The target is a bacterial MobA/VirD2-like nuclease domain-containing protein.

Target sequence: MKGMNRIKRGTGFRGALDYVFGRDAAHKDEPGELIGGNMSGTDVRQLSREFAAVRALRPDIGKPVWHNSLRLPAGETLPPERWKTLCDDYMQRMGFTPDHPRCYVMHNDAQGQHIHVLASRVSATGAV

Starting minibinder sequence: DDDSEEYEEELDKLIEKMMKISRKFLFKMYRKAGKSKKFMTEALRVFVGVLEKMVKKGKSLEQIVKEARKRVKELLKLFLQ

Structure prediction before any mutation:
């Protein structure tokens, strides 16, 4: 598993969602597939609104976006169910509780399979 | 959905405004629910769902907040059964 040291914090959920789903103009990979998380939305629009609701509980947090990209070695893949289980365990190990919103977006490209974990540092109760 | 990125950003700002207006109410309900994180997660989903539905019907922010709070109170009653 590569990329565990590629954690980034950011200021905007909509921009981060556009990036991880491959919707910005610079991202030429095939569109990402939502394969897991704990959110009820299924697209960038719905997910952005869910993140915004949680963000509003702690407007003092300047960088509420947490992003980590994980890549498998070339030629290796996991089924989405296995990715979901792995990402759920990883989030727990990184200190996120079940009420921190997160979504997992899977990509397959020429360099192999990778996943974007996009999460809120603010929980549904306002904890960080 | 050619109303596009600017419209969706305005909707995100609208939900943030609704949540700021209702933060004290939401934490009051959270405490009445025994500080259940599950309740609070569902309450936030109610707020988002009500906003999405009523914005499409042309309702004002005041109307949306009133309905969202009503639904969260109903959620609390079900949660405490």
């Amino acid at each position: 598993m590569k990329g565990m040291n590629r954690i980034k914090r950011g200021t905007g959920f909509r921009g981060a969602l556009d990036y991880v789903f491959g919707r910005d103009a610079a991202h030429k990979d095939e569109p990402g597939e939502l394969i897991g998380g704990n959110m009820s939305g299924t697209d960038v629009r719905q997910l952005s609104r869910e993140f915004a609701a949680v963000r509003a509980l702690r407007p003092d947090i300047g960088k509420p976006v947490w992003h980590n990209s994980l890549r498998l070695p070339a030629g290796e893949t996991l089924p989405p169910e296995r990715w979901k289980t792995l990402c759920d365990d990883y989030m727990q190990r990184m200190g996120f509780t079940p009420d921190h919103p997160r979504c997992y977006v899977m990509h397959n490209d020429a360099q192999g399979q990778h996943i974007h974990v996009l999460a809120s540092r603010v929980s549904a109760t306002g904890a960080v | 959905d050619d109303d596009s990125e600017e419209y969706e950003e305005e909707l995100d700002k609208l939900i943030e405004k609704m949540m700021k207006i209702s933060r004290k109410f939401l934490f009051k309900m959270y405490r009445k629910a025994g500080k259940s994180k599950k309740f609070m997660t569902e309450a936030l989903r109610v707020f988002v769902g009500v906003l999405e539905k009523m914005v499409k019907k042309g309702k004002s922010l005041e109307q949306i907040v009133k309905e969202a709070r009503k639904r969260v109170k109903e959620l609390l009653k079900l949660f405490l059964q």

All structures and binding effects described here are computational predictions, not experimental measurements.

## Variant 1

The binder mutation Phe25→Trp is worth a look, because it improves predicted binding. Neither ring, on the first helix, makes steady contact with the target, so any effect is probably indirect. Elsewhere, binder Ser4 gains a hydrogen bond to target Arg45, and binder Glu5 no longer sits near the like-charged target Asp18. Trp25 is carried forward.

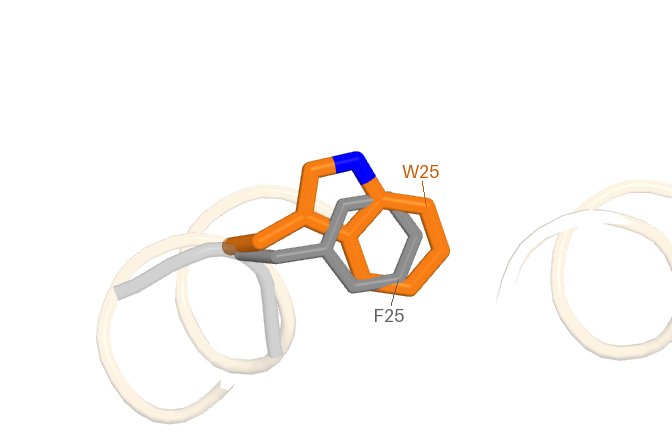
Phe25→Trp, with the old side chain gray and the new one orange; target residues, blue in the close-ups, are too distant to be drawn here. Only one of the repeated predictions is pictured each time, with dashes for its possible hydrogen bonds; some don't hold up in repeat predictions, and the text doesn't count them.

## Variant 2

Swapped into the best design so far, Ile15→Asp impairs predicted binding. Isoleucine, on the first helix, rests against Arg49, Ala52 and Ala53 of a target helix. Aspartate forms a salt bridge with Arg49 but leaves both alanines, and binder Glu8 loses its own bridge to that arginine. The new charge pair apparently cannot replace the nonpolar packing, and Ile15 stays.

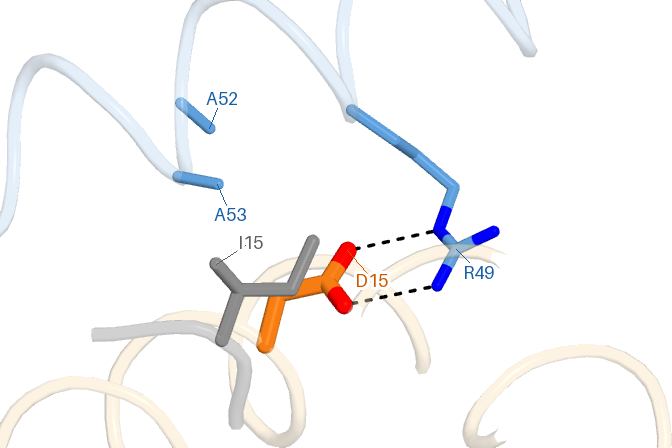
Ile15→Asp with target Arg49, Ala52 and Ala53.

## Variant 3

Where Glu5→Gln, Glu8→Ile, Asp12→Arg and Arg45→Glu are made, predicted affinity falls steeply, and no reliable complex emerges. Binder Glu8 had formed salt bridges with target Arg45 and Arg49, while the binder's own Arg45, on its second helix, had hydrogen-bonded to the backbone of target Asn38. Making the first helix more positive beside target arginines may be costly, though no single mutation can be blamed.

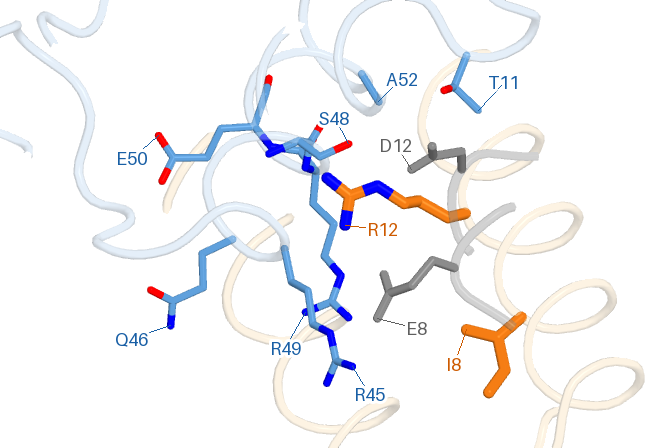
Glu8→Ile and Asp12→Arg laid onto the earlier pose, with target Arg45, Ser48 and Arg49 among the residues drawn.

## Variant 4

Arg23→Ala merits attention because it leaves predicted binding about the same. The arginine lies against target Leu57 and hydrogen-bonds to its backbone, whereas alanine only grazes it. That bond seems dispensable, but with nothing gained, Arg23 is retained.

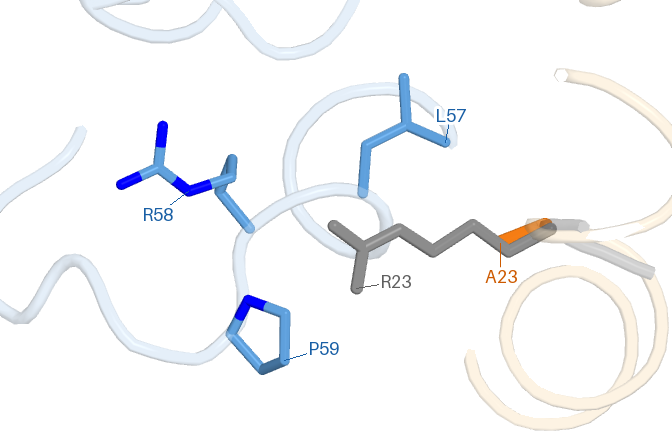
Arg23→Ala with target Leu57, Arg58 and Pro59.

## Variant 5

Introduced together, Glu5→Tyr, Glu8→Leu, Glu9→Val and Val48→Arg severely impair predicted binding. The variant has no dependable pose. It removes the salt bridges of binder Glu8 and puts a positive charge where binder Val48 had met target Arg49. Either could disfavor binding to this arginine-rich surface.

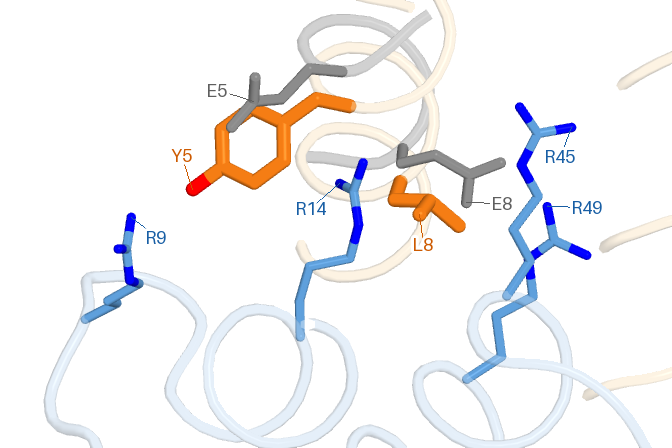
Glu5→Tyr and Glu8→Leu laid onto the earlier pose, with target Arg9, Arg14, Arg45 and Arg49.

## Variant 6

With Glu8→Arg, Glu16→Val, Phe27→Leu and Leu44→Arg, computed affinity drops sharply, and the binder cannot be placed with confidence. Binder position 8 now carries the same charge as its former arginine partners. The variant also replaces the ring that touched target Leu57 and Thr125, and puts a long, charged side chain where leucine met target Ala124. These possible costs cannot be separated.

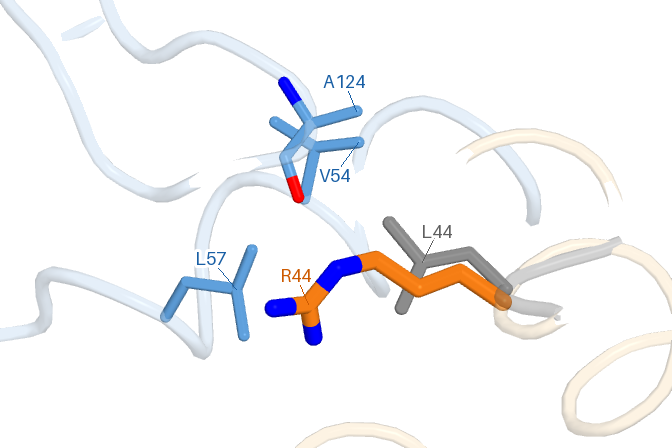
Leu44→Arg laid onto the earlier pose, with target Val54, Leu57 and Ala124.

## Variant 7

Glu5→Lys is of interest because it hardly moves predicted binding. Both side chains, near the start of the first helix, merely brush target Arg14, which may explain why a charge reversal is tolerated. Glu5 remains.

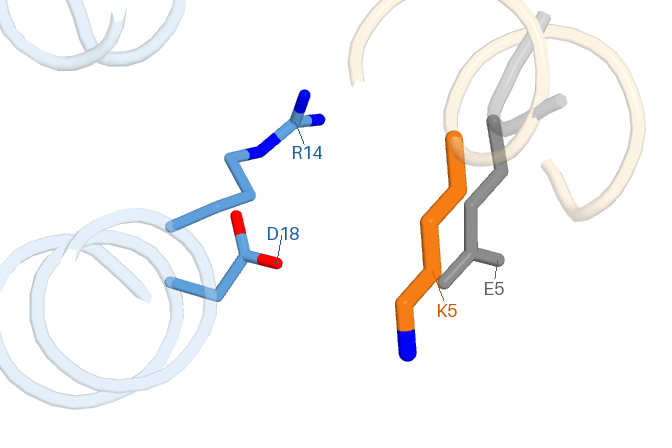
Glu5→Lys with target Arg14 and Asp18.

## Variant 8

Placed in the best design so far, Val48→Gln weakens predicted binding. Glutamine keeps valine's contact with target Arg49 and also reaches target Glu50, but binder Ile15 loses its contact with Arg49. A compact nonpolar residue seems to suit this part of the second helix better, so Val48 stays.

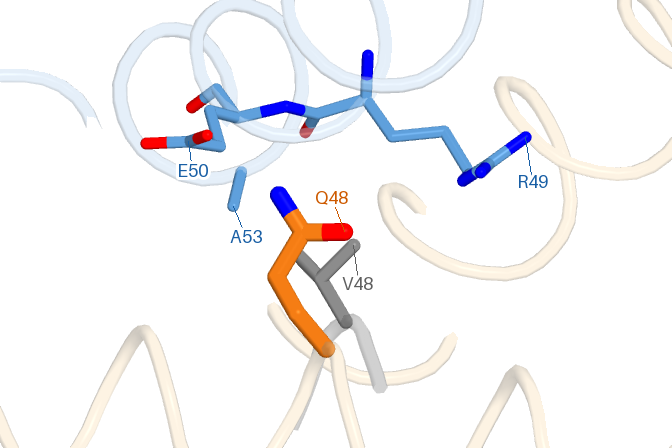
Val48→Gln with target Arg49, Glu50 and Ala53.

## Variant 9

Where Glu9→Asp, Glu16→Lys, Arg23→Tyr and Tyr30→Trp are combined, predicted affinity declines greatly. Binder Tyr23 lacks the hydrogen bond to target Leu57, and Lys16 loses a glancing contact with target Ala56. Binder Trp30 still touches target Thr125, and position 9 stays clear of the target. Since Arg23→Ala shed the same bond harmlessly, the contacts do not explain so large a loss.

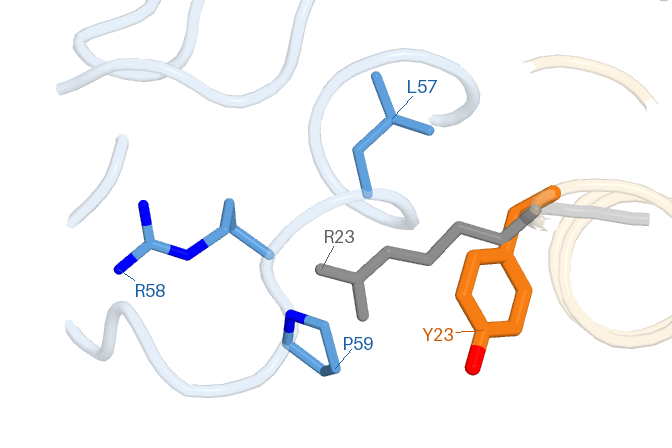
Arg23→Tyr with target Leu57, Arg58 and Pro59.

## Variant 10

The set Glu9→Tyr, Leu11→Ile, Leu44→Met and Arg45→Thr is instructive because it strongly impairs predicted binding. Binder Met44 trades target Ala124 for Ala53, Val54 and Leu57, and binder Ile11 settles against target Arg49. The short Thr45, however, loses the hydrogen bond to target Asn38 and scarcely reaches target Ser40. The added nonpolar contacts may not compensate for weaker attachment to the target's loops.

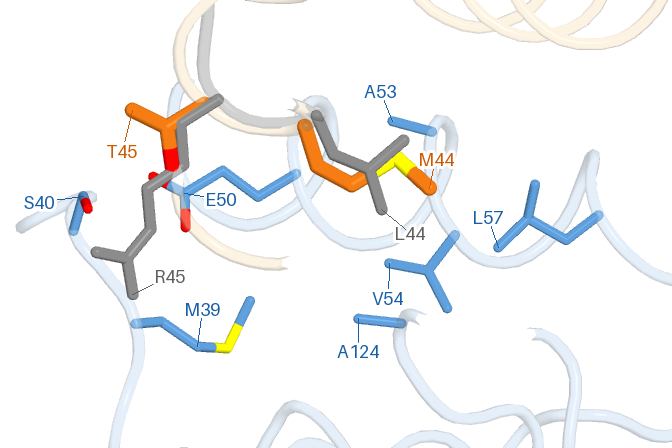
Leu44→Met and Arg45→Thr, with target Ser40, Ala53, Val54, Leu57 and Ala124 among the residues drawn.

## Variant 11

Swapped in alone, Leu44→Trp greatly impairs predicted binding and leaves no credible pose. Leucine had fitted against target Ala124, and the bulky, rigid indole is probably too large for the space between that loop and the target helix. The mutation is discarded.

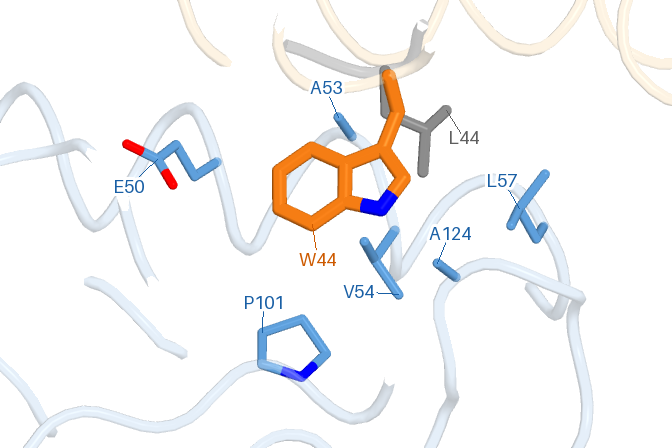
Leu44→Trp with target Ala53, Val54, Leu57 and Ala124 among its neighbors.

## Variant 12

Where Glu16→Val is made, predicted affinity is essentially preserved. Glutamate only skims target Ala56 and valine makes no steady contact, so little appears to be lost. The best design so far keeps Glu16.

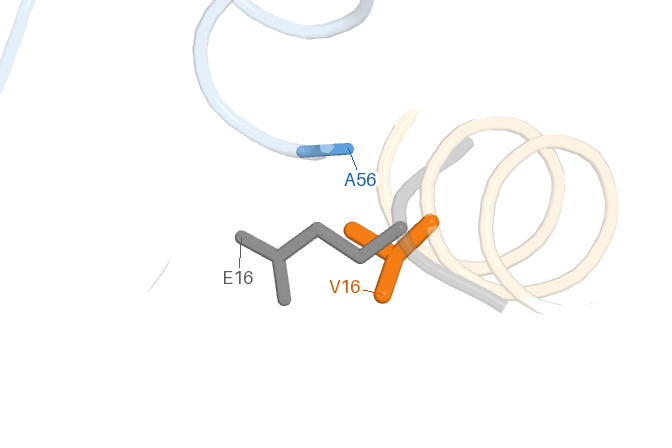
Glu16→Val with target Ala56.

## Variant 13

The combination Glu8→Thr, Phe27→Tyr, Lys37→Ile and Arg45→Gln bears examining because it markedly weakens predicted binding. The pose shifts, and binder Thr8 cannot replace glutamate's salt bridges. Binder Ile37 and Met40 lose contact with target Thr125, although Tyr27 hydrogen-bonds to its backbone. Binder Gln45 bonds to target Ser40 instead of Asn38. The new hydrogen bonds apparently fail to offset the losses.

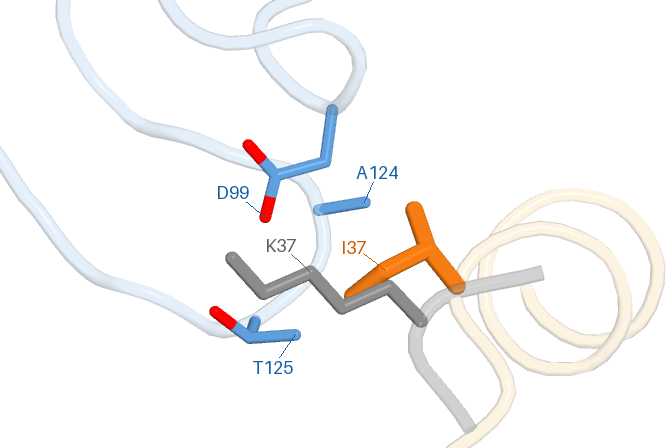
Lys37→Ile with target Asp99, Ala124 and Thr125.

## Variant 14

Introduced into the best design so far, Glu16→Gln boosts predicted binding. Unlike glutamate, glutamine can donate a hydrogen bond, and it makes one to the backbone of target Ala52. Binder Glu5 also gains a salt bridge with target Arg14. Both may contribute, and Gln16 is carried forward.

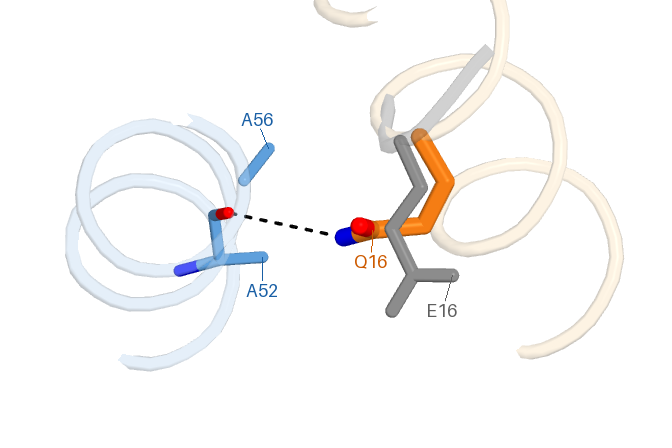
Glu16→Gln with target Ala52 and Ala56.

## Variant 15

Where Glu8→Gln, Gln16→Glu, Leu44→Gln and Leu51→Thr are made, predicted affinity climbs. Binder Gln8 holds target Arg49 by a hydrogen bond instead of a salt bridge, while binder Glu5 pairs with target Arg45 and binder Asp12 bonds to target Ser48. Binder Gln44 hydrogen-bonds to the backbone of target Ala124, which leucine could only lean on. The restored Glu16 touches target Ala52 without bonding, and position 51 makes no steady contact. The new polar contacts plausibly explain the gain, though none is tested alone. All four mutations are carried forward.

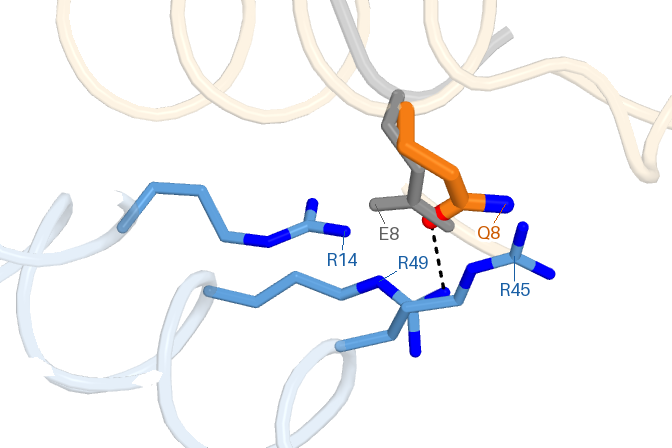
Glu8→Gln with target Arg14, Arg45 and Arg49.

## Variant 16

Glu42→Leu, Gln44→Leu, Glu52→Asp and Leu78→Lys are worth considering, because together they impair predicted binding. Binder Leu44 gives up the hydrogen bond to target Ala124, and binder Lys20 loses contact with target Ala56 and Pro59. Binder Asp52 keeps the salt bridge with target Arg49, while positions 42 and 78 have no steady target contact. The result fits a useful role for Gln44 without isolating it, and the mutations are dropped.

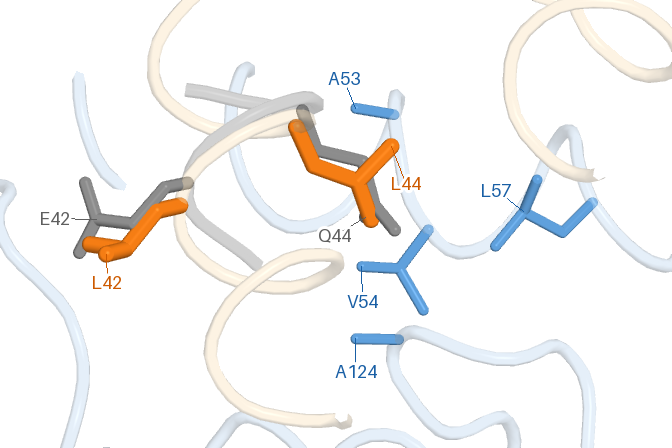
Gln44→Leu and Glu42→Leu with target Ala53, Val54, Leu57 and Ala124.

## Variant 17

Swapped in together, Met19→Tyr, Tyr30→Thr, Lys37→Tyr and Val48→Glu heavily impair predicted binding, leaving the pose uncertain. Binder Met19 had covered target Ala53, Ala56 and Leu57, binder Tyr30 and Lys37 had met target Thr125, and binder Val48 had rested on target Arg49. Changing side-chain size or polarity at all these sites probably spoils the fit.

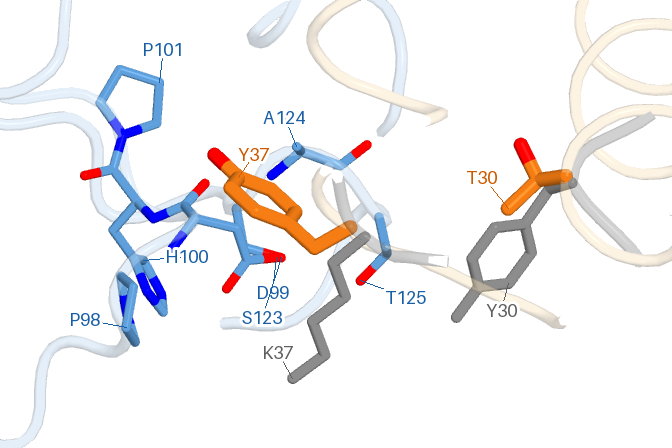
Lys37→Tyr and Tyr30→Thr laid onto the earlier pose, with target Asp99, Ala124 and Thr125 among the residues drawn.

## Variant 18

Where Ile15→Ala, Glu16→Asp, Arg45→Thr and Glu52→Tyr are made, computed affinity falls far, and no trustworthy pose is found. The mutations shorten the side chains facing target Ala52, remove the arginine that bonded to target Asn38, and eliminate a charged partner of target Arg49. Any of these could contribute.

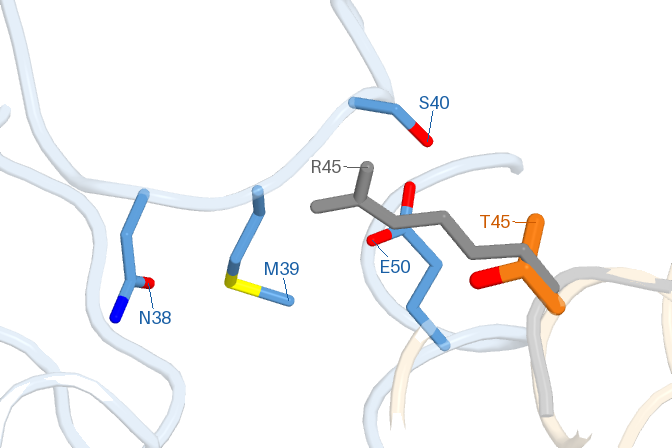
Arg45→Thr laid onto the earlier pose, with target Asn38, Met39, Ser40 and Glu50.

## What the predictions favor

The best design overall is variant 15, which differs from the start by Glu8→Gln, Phe25→Trp, Leu44→Gln and Leu51→Thr. It is predicted to bind far better, with a confidently modelled interface.

Final sequence: DDDSEEYQEELDKLIEKMMKISRKWLFKMYRKAGKSKKFMTEAQRVFVGVTEKMVKKGKSLEQIVKEARKRVKELLKLFLQ

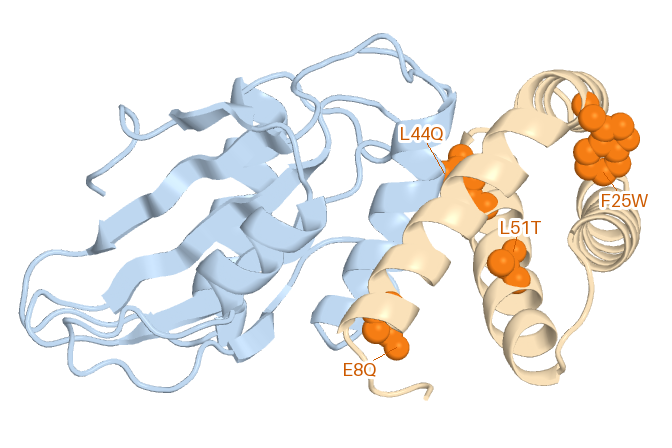
The final complex, with the target pale blue, the binder pale orange and side chains that differ from the start shown as orange spheres.

Along the target helix, the predictions favor nonpolar packing: binder Ile15 and Met19 over the patch formed by Ala52, Ala53, Ala56 and Leu57, and a compact Val48 against Arg49. Single mutations support this at positions 15 and 48. Around that core, they favor acidic or hydrogen-bonding groups, with binder Glu5, Gln8 and Glu52 serving the target arginines and Asp12 meeting target Ser48.

At the target's loops, the favored design offers hydrogen-bond donors to the backbone, binder Gln44 to Ala124 and binder Arg45 to Asn38, while binder Phe27, Tyr30, Lys37 and Met40 gather around target Thr125. The evidence for Gln44 and Arg45 comes only from combined mutations. Binder positions 5, 16 and 23 tolerate some substitution, and Trp25 appears to help indirectly.

The predictions disfavor aspartate at binder position 15, glutamine at 48 and the bulk of tryptophan at 44. Less certainly, they argue against positive charge at 8, 12 or 48, and against replacing the binder's Arg45.